The target was a DUF3108 domain-containing protein from Brevundimonas, possibly a single domain of it. Its binding site consisted mostly of strands and loops, with aromatic and aliphatic side chains lying alongside several charged ones.

Target sequence: MDTVLTAYLALTFGLIGATEARSDPDGSRLTAGETCYAVEVNGQVLGATRQVVREIEHEGRRAWRIEIHQRLPAMQFEVRDAFLVDRGDLGAIRYESDREASARAPAQSIRISYGEDYLSGSKTVGETVTPIEARLEGSVLEGNLWGLTFSGLDLREGVRHTLPFWHYDKGFGQFSVAVVGDRALETPSGLVDAWILEAGDGSGRTTTYLIAKDDHAELGYSAGPFVQRLGGDCSGFSRSHPELVR

The starting binder was a 124-residue nanobody: AVQLQASGGGFVQPGGSLRLSCAASGFLDSGDAMGWFRQAPGKEREFVSYIFWAVDIPYYADSVKGRFTISRDNSKNTVYLQMNSLRAEDTATYYCAKISYDLRFPFGGEYIYWGQGTQVTVSS

Structure prediction before any mutation:
């Protein structure tokens, strides 16, 4: 019995047709632009997410600069995330995050620089600063960048990917991503054929992503009571995160 | 760390009502929900209802929808479960829980903090 039949036999225990793929994402699949998503909780729109993707040159490297600004006013939640990732393989270069203070939580900020052998940075909660450090054995993905990371994947029926990441609270982990189907999705710009992805990080929770088949655009996700979909209202959003490479 | 203090259980006849309370000590974040799970003898613990702390958005298991109402009082850090039209199958230990959602994009981990149980017995 060859390797193909062995993989098939393993899948009769739950994963028929799945192929393990451990290749890096391909950053050329990402597209520069701005997208506004609606964020729903149990069917009610409570806010929006503004996503801006730009190609830049950073210290002689081609990179994607990604800004993700989410506001859920009724939940007193506002965060600005900024990512700098390699244009080729989406390997993390820098992560910055600023969460607004609320009546019930102090402000929080995260700053991480990813070098070749070491990452360093800090997490600040109110006035408490906690250092972030880890040794690297190569490129890792940013553990807070999900959908656009998945836009970089080779997506086809039944494929699985396992991708290493670093996360400021979880440390090293792996994205687990499986293409479990497809569907036509109505969007503000018309009908789009989408891959359905089930994704997780080893915590036991699974998030469902919708990725456009033709251009790999992130169309939205669902996780428990939360749904993010195209067609948000970002008219009142503040400008880009000022501290990440301009 | 949060501590959860549940009360209001007791004995009631079928068709009757009870009101459960759960007070949280400690900090509640904007992504937190509070709610109730229950466990009958010999059965797995099952979801009953939750409500988000920052917003008045409740959610109910199908088995209790229309009969139970969850609500919150943010000034007292307390959630309530009004249980009406009680049936024998509602007999269980009811556990208050806090469900912490990381609201960061994408939705992050879910962590459940359990309180002590309170007994509800529905019997003729």
């Amino acid at each position: 019995m060859d390797t193909v039949l062995t993989a098939y036999l393993a899948l009769t225990f739950g994963l028929i047709g799945a192929t393990e793929a451990r290749s890096d994402p391909d950053g050329s699949r990402l597209t520069a632009g701005e997208t506004c998503y609606a964020v729903e909780v149990n069917g009610q729109v409570l806010g929006a997410t503004r996503q801006v993707v730009r190609e830049i040159e950073h210290e002689g490297r081609r990179a994607w600069r990604i800004e993700i600004h989410q506001r859920l006013p009724a939940m007193q939640f506002e965060v600005r995330d900024a990512f700098l990732v390699d244009r080729g393989d989406l390997g993390a270069i820098r992560y910055e995050s600023d969460r607004e203070a609320s009546a019930r939580a102090p402000a929080q900020s995260i700053r991480i620089s990813y070098g070749e052998d070491y990452l360093s940075g800090s997490k600040t909660v109110g006035e408490t600063v906690t250092p972030i450090e880890a040794r690297l054995e190569g490129s890792v993905l940013e553990g807070n960048l999900w959908g656009l990371t998945f836009s970089g994947l080779d997506l086809r029926e039944g494929v699985r990917h396992t991708l290493p990441f670093w996360h400021y609270d979880k440390g090293f982990g792996q994205f687990s991503v499986a293409v479990v189907g497809d569907r036509a999705l109505e969007t503000p710009s018309g009908l789009v054929d989408a891959w359905i992805l089930e994704a997780g990080d080893g915590s036991g929770r699974t998030t469902t992503y919708l990725i456009a088949k033709d251009d790999h655009a992130e169309l939205g996700y669902s996780a428990g009571p939360f749904v993010q979909r195209l067609g948000g209202d970002c008219s009142g959003f503040s400008r880009s995160h000022p501290e990440l490479v301009r | 760390a949060v501590q959860l203090q549940a009360s209001g259980g007791g004995f009631v006849q079928p068709g009757g009502s009870l009101r459960l309370s759960c007070a949280a000590s400690g900090f509640l974040d904007s992504g937190d929900a509070m709610g109730w799970f229950r466990q009958a003898p010999g059965k797995e613990r099952e979801f009953v209802s939750y409500i988000f702390w920052a917003v008045d958005i409740p959610y109910y298991a199908d088995s209790v929808k229309g009969r139970f109402t969850i609500s919150r009082d943010n000034s007292k850090n307390t959630v309530y479960l009004q249980m009406n039209s009680l049936r024998a199958e509602d007999t269980a230990t009811y556990y208050c829980a806090k469900i912490s959602y990381d609201l960061r994009f994408p939705f992050g981990g879910e962590y459940i903090y359990w309180g002590q149980g309170t007994q509800v017995t529905v019997s003729s």

All structures and effects on binding described here were inferred by computation, and none was observed experimentally. Residues are numbered sequentially along each chain, without an antibody numbering scheme. Each candidate was made from, and compared with, the best design so far, called the parent sequence.

The first candidate, F52T in CDR2, was predicted to be severely damaging. F52 had rested against the target's V41, M75, P225 and F226, whereas the mutant could not be placed reliably. A small, polar threonine probably could not fill this hydrophobic patch.

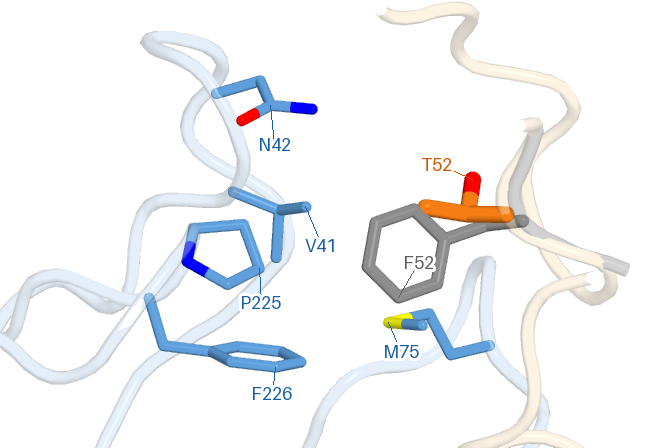
F52T overlaid on the parent pose, with the old side chain in gray, the new one in orange, and target residues V41, M75, P225 and F226 in blue. Throughout, dashed lines are the polar contacts of just the one model drawn; the text goes by what most predictions agree on, which may be fewer bonds.

V55W/Y101I/G109E was also predicted to be highly damaging. In the parent sequence, V55 in CDR2 touched the target's A74 and M75, Y101 in CDR3 met the target's P225 and F226, and G109 had no stable partner. No dependable binding arrangement emerged for the mutant, and the loss could not be assigned to any one mutation.

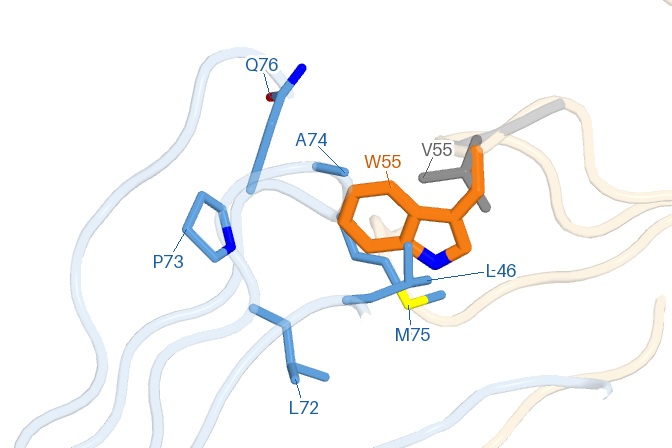
V55W overlaid on the parent pose, near target residues L46, A74 and M75.

For F27W/Y101N/P106V, the predicted effect was damaging. Position 27 in CDR1 left the target's R104 and A105 and only grazed its V125. In CDR3, N101 gave up target P225 and F226 for a faint contact with F77, while position 106 moved from target W146 and Y221 to F226. The binder shifted, bringing its Y111 onto target W146. Lost hydrophobic packing was a plausible cause, though the mutations were not separated.

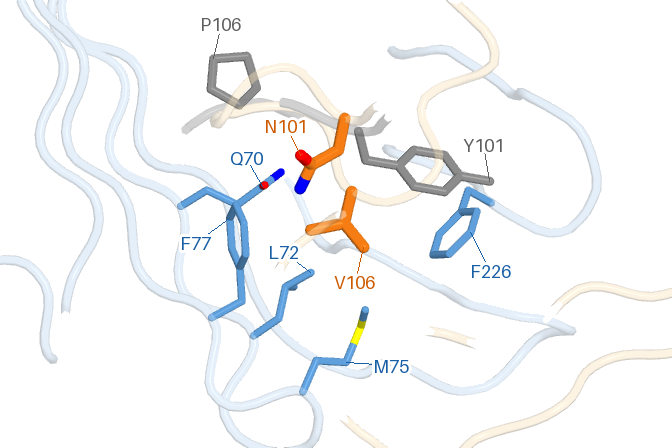
P106V and Y101N, with the parent overlaid on the new pose, near target residues M75, F77 and F226.

Y101F was predicted to be advantageous and was carried forward. The ring still lay against the target's P225 and F226, while a shift in pose brought binder F105 onto F226 and took binder F107 off target R205. Removing the hydroxyl probably suited this nonpolar surface while preserving the aromatic contact.

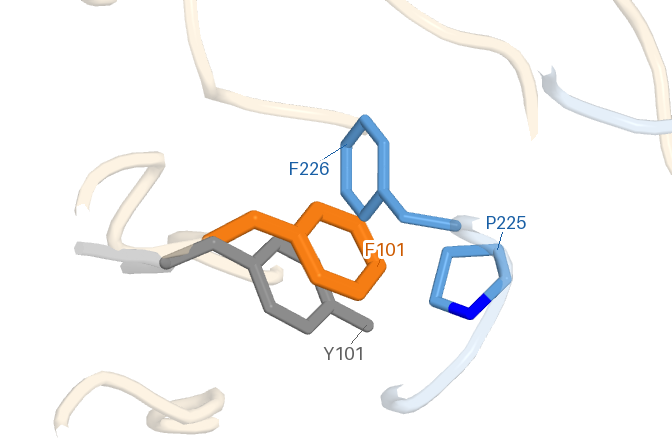
Y101F beside target residues P225 and F226.

G31L in CDR1, predicted to be advantageous as well, joined the parent sequence. Glycine had made no lasting contact, but leucine reached the target's M75, F77 and F226, apparently filling unused hydrophobic space. The pose adjusted, with binder D29 forming a salt bridge to target R99 and binder S30 a hydrogen bond to the backbone of target Q76.

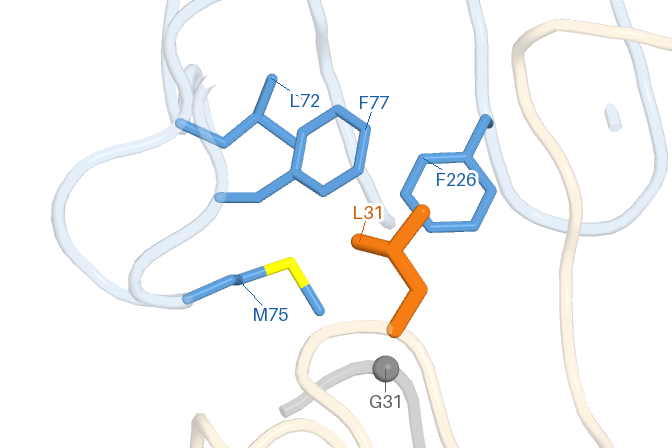
G31L among target residues L72, M75, F77 and F226.

At the neighboring position, S30P was predicted to be tolerated, with no clear gain, so the parent sequence stayed as it was. Serine had hydrogen-bonded to the target's R99 and to the backbone of its M75 and Q76. Proline instead lay against target Q76, F77 and S102, and binder L28 gained a backbone hydrogen bond with target R104. These gains may have offset the lost bonds.

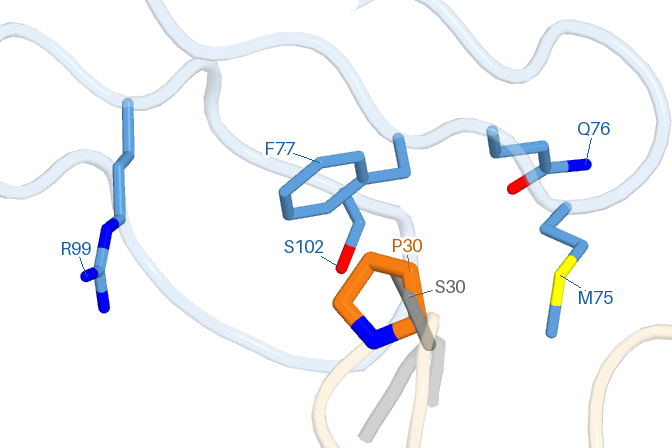
S30P with target residues M75, Q76, F77, R99 and S102.

The CDR3 mutation G109S was computed to be neutral and was not kept. Both residues only brushed the target's R205, suggesting that a small side chain here had little to do.

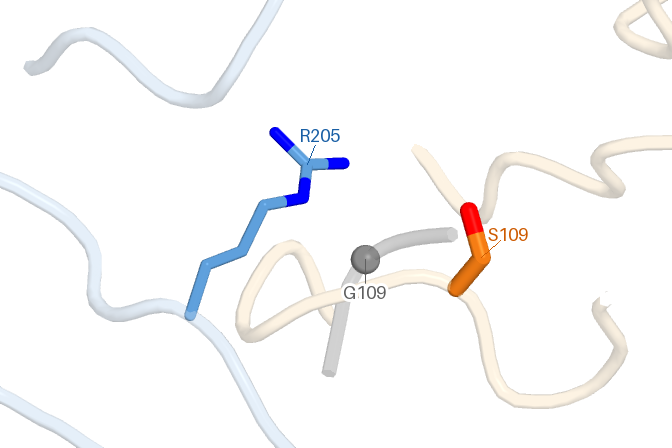
G109S near target residue R205.

A strongly damaging effect was predicted for F101M. Methionine still touched the target's P225 and F226, and binder F105 lost its contact with target F165. These changes hardly explained so large a drop, although a flexible chain may have supported CDR3 less well than a rigid ring.

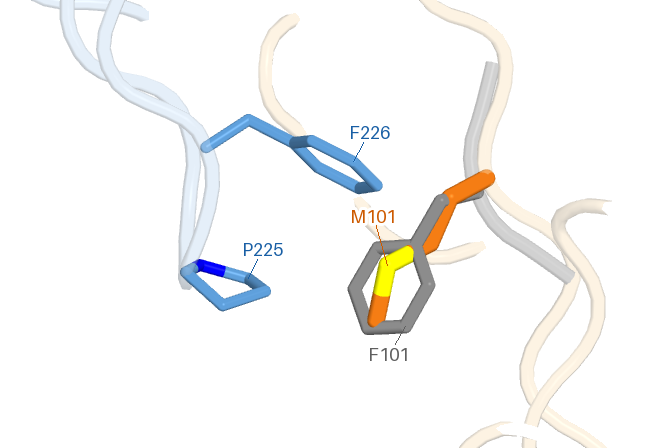
F101M beside target residues P225 and F226.

R104F, in the binder's CDR3, was likewise predicted to be very damaging. Arginine had sat loosely among target residues including Q70, D81 and N144, and in the starting design it had formed a salt bridge with D81. Phenylalanine settled against target I68 and Q70, and the pose shifted. Binder F105 lost target F165 and K170, and binder P106 lost its backbone hydrogen bond to target T207. This partly acidic pocket probably favored a positive, hydrogen-bonding side chain.

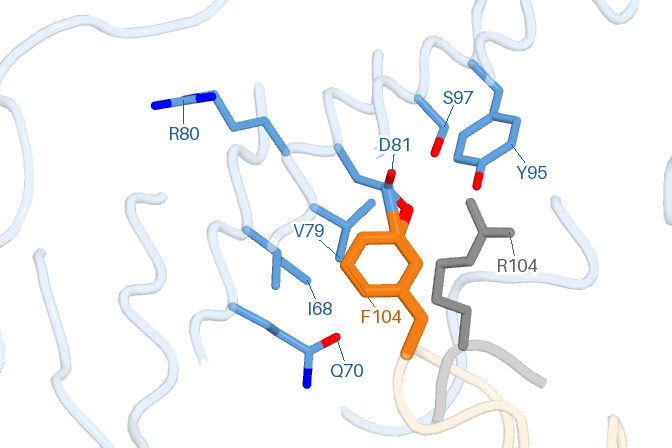
Binder mutation R104F with target residues I68, Q70, D81 and Y95.

V55I was predicted to be tolerated and left the parent sequence unchanged. Isoleucine kept the contact with target M75 and added one with L46, but the extra packing brought no evident benefit.

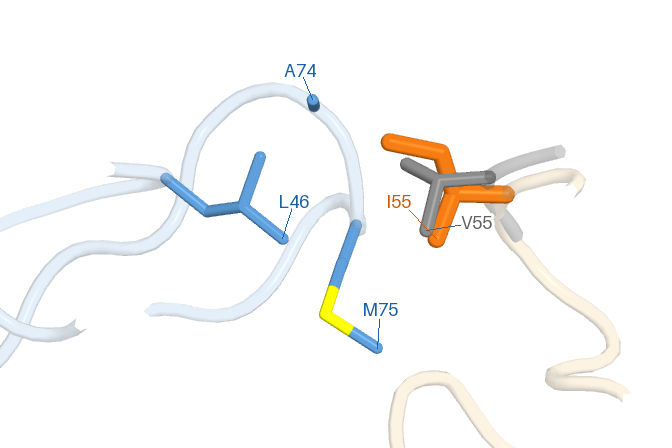
V55I beside target residues L46, A74 and M75.

The prediction for G108S in CDR3 was neutral, and it was not adopted. A glancing contact with target R205 gave way to an equally light one with G224, consistent with a peripheral position.

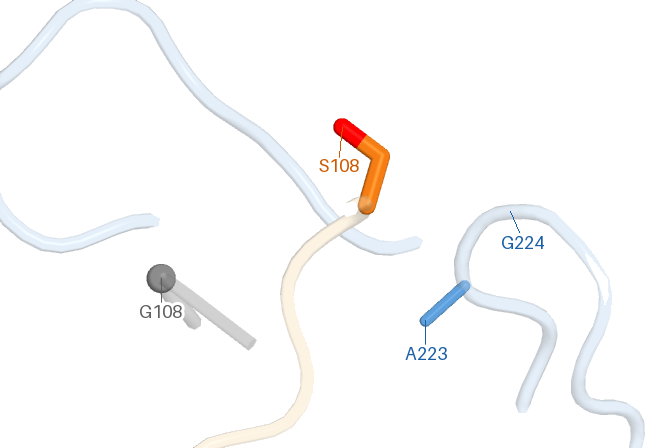
G108S, with the parent overlaid on the new pose, near target residues A223 and G224.

G108A, too, was predicted to be tolerated and was set aside. Alanine touched the target's K170 and made a backbone hydrogen bond to its S203. Binder S30 and P106 lost hydrogen bonds, however, which may have cancelled any gain.

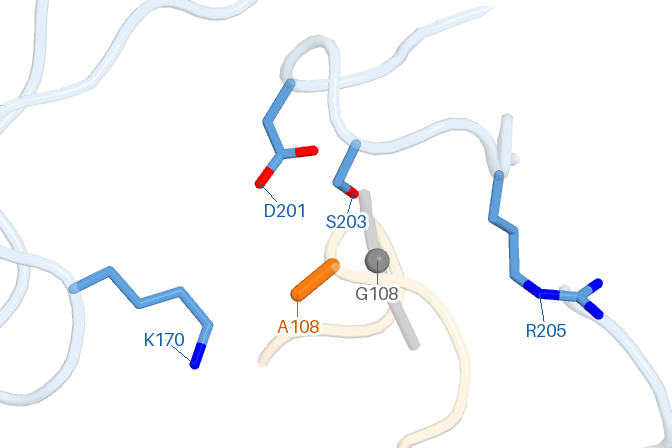
G108A with target residues K170, D201, S203 and R205.

S30P/M34L/F107I was predicted to be advantageous and became the parent sequence. P30 again traded hydrogen bonds for packing against target Q76, F77 and S102, while binder L28 and framework residue N77 gained hydrogen bonds to target R104. Position 34 made no stable target contact before or after. F107 had touched the target's W146, F175 and A199 through D201, whereas I107 kept W146 and added a backbone hydrogen bond to target R205. Because S30P alone had been neutral, the gain probably required at least one of the other mutations, but their shares were unresolved.

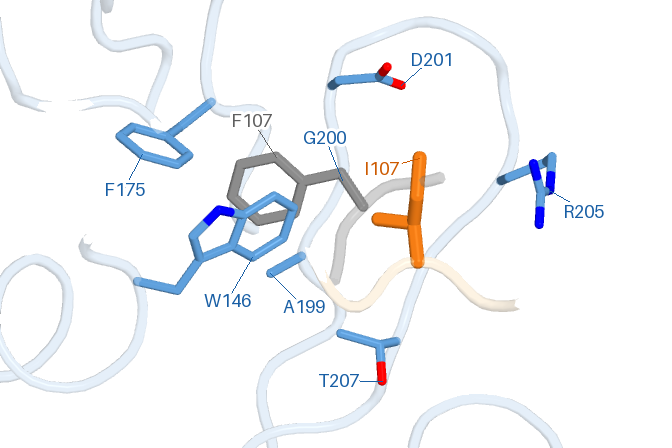
F107I among target residues W146, F175, D201 and R205.

P106G was predicted to be damaging. Proline had nestled against the target's W146, Y209 and Y221, with a backbone hydrogen bond to T207, whereas glycine scarcely reached W146 and T207. Binder Y59 and R104 also lost contacts. Glycine probably both vacated the aromatic pocket and loosened CDR3.

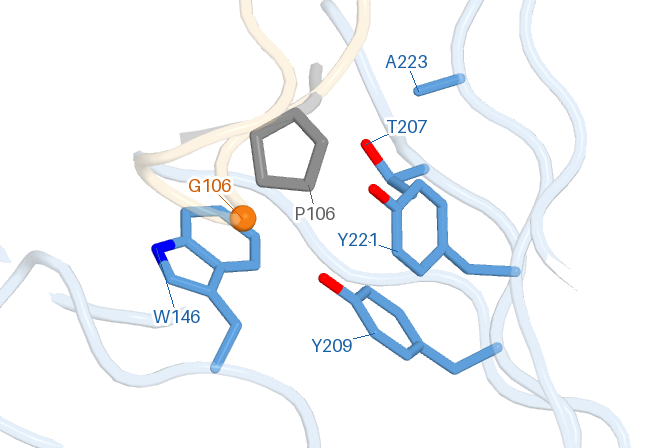
P106G with target residues W146, T207, Y209 and Y221.

The best design overall carried S30P/G31L/M34L/Y101F/F107I. Its interface was modelled with confidence, and it was predicted to be far better than the starting nanobody.

Final sequence: AVQLQASGGGFVQPGGSLRLSCAASGFLDPLDALGWFRQAPGKEREFVSYIFWAVDIPYYADSVKGRFTISRDNSKNTVYLQMNSLRAEDTATYYCAKISFDLRFPIGGEYIYWGQGTQVTVSS

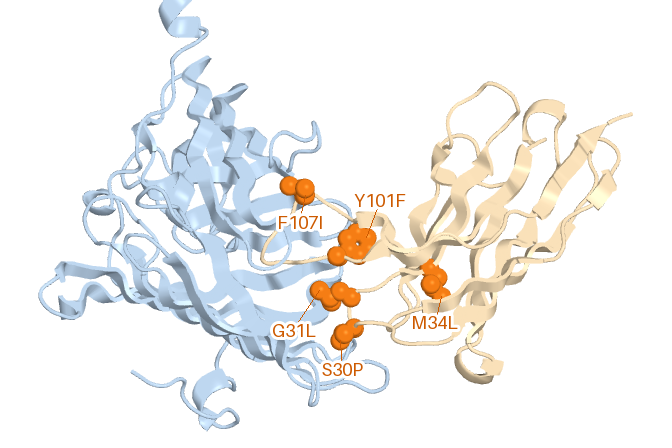
The whole final complex, with the target in pale blue, the binder in pale orange, and side chains that differ from the start as orange spheres.

Overall, the predictions favored a binder that covered the target's hydrophobic patch around M75, F77, P225 and F226, using phenylalanine at binder positions 52 and 101 and leucine at 31. In CDR3 they favored arginine at 104, facing target D81, and proline at 106, against target W146, Y209 and Y221. Binder F105 and I107 added packing on W146, and binder D29 and E110 paired with target R99 and K170, respectively, although none of these four positions was tested alone. Modest changes were tolerated at binder positions 30, 55, 108 and 109. The substitutions to avoid, according to the predictions, were a small polar residue at 52, loss of the ring at 101, an aromatic residue in place of the charge at 104, and glycine at 106.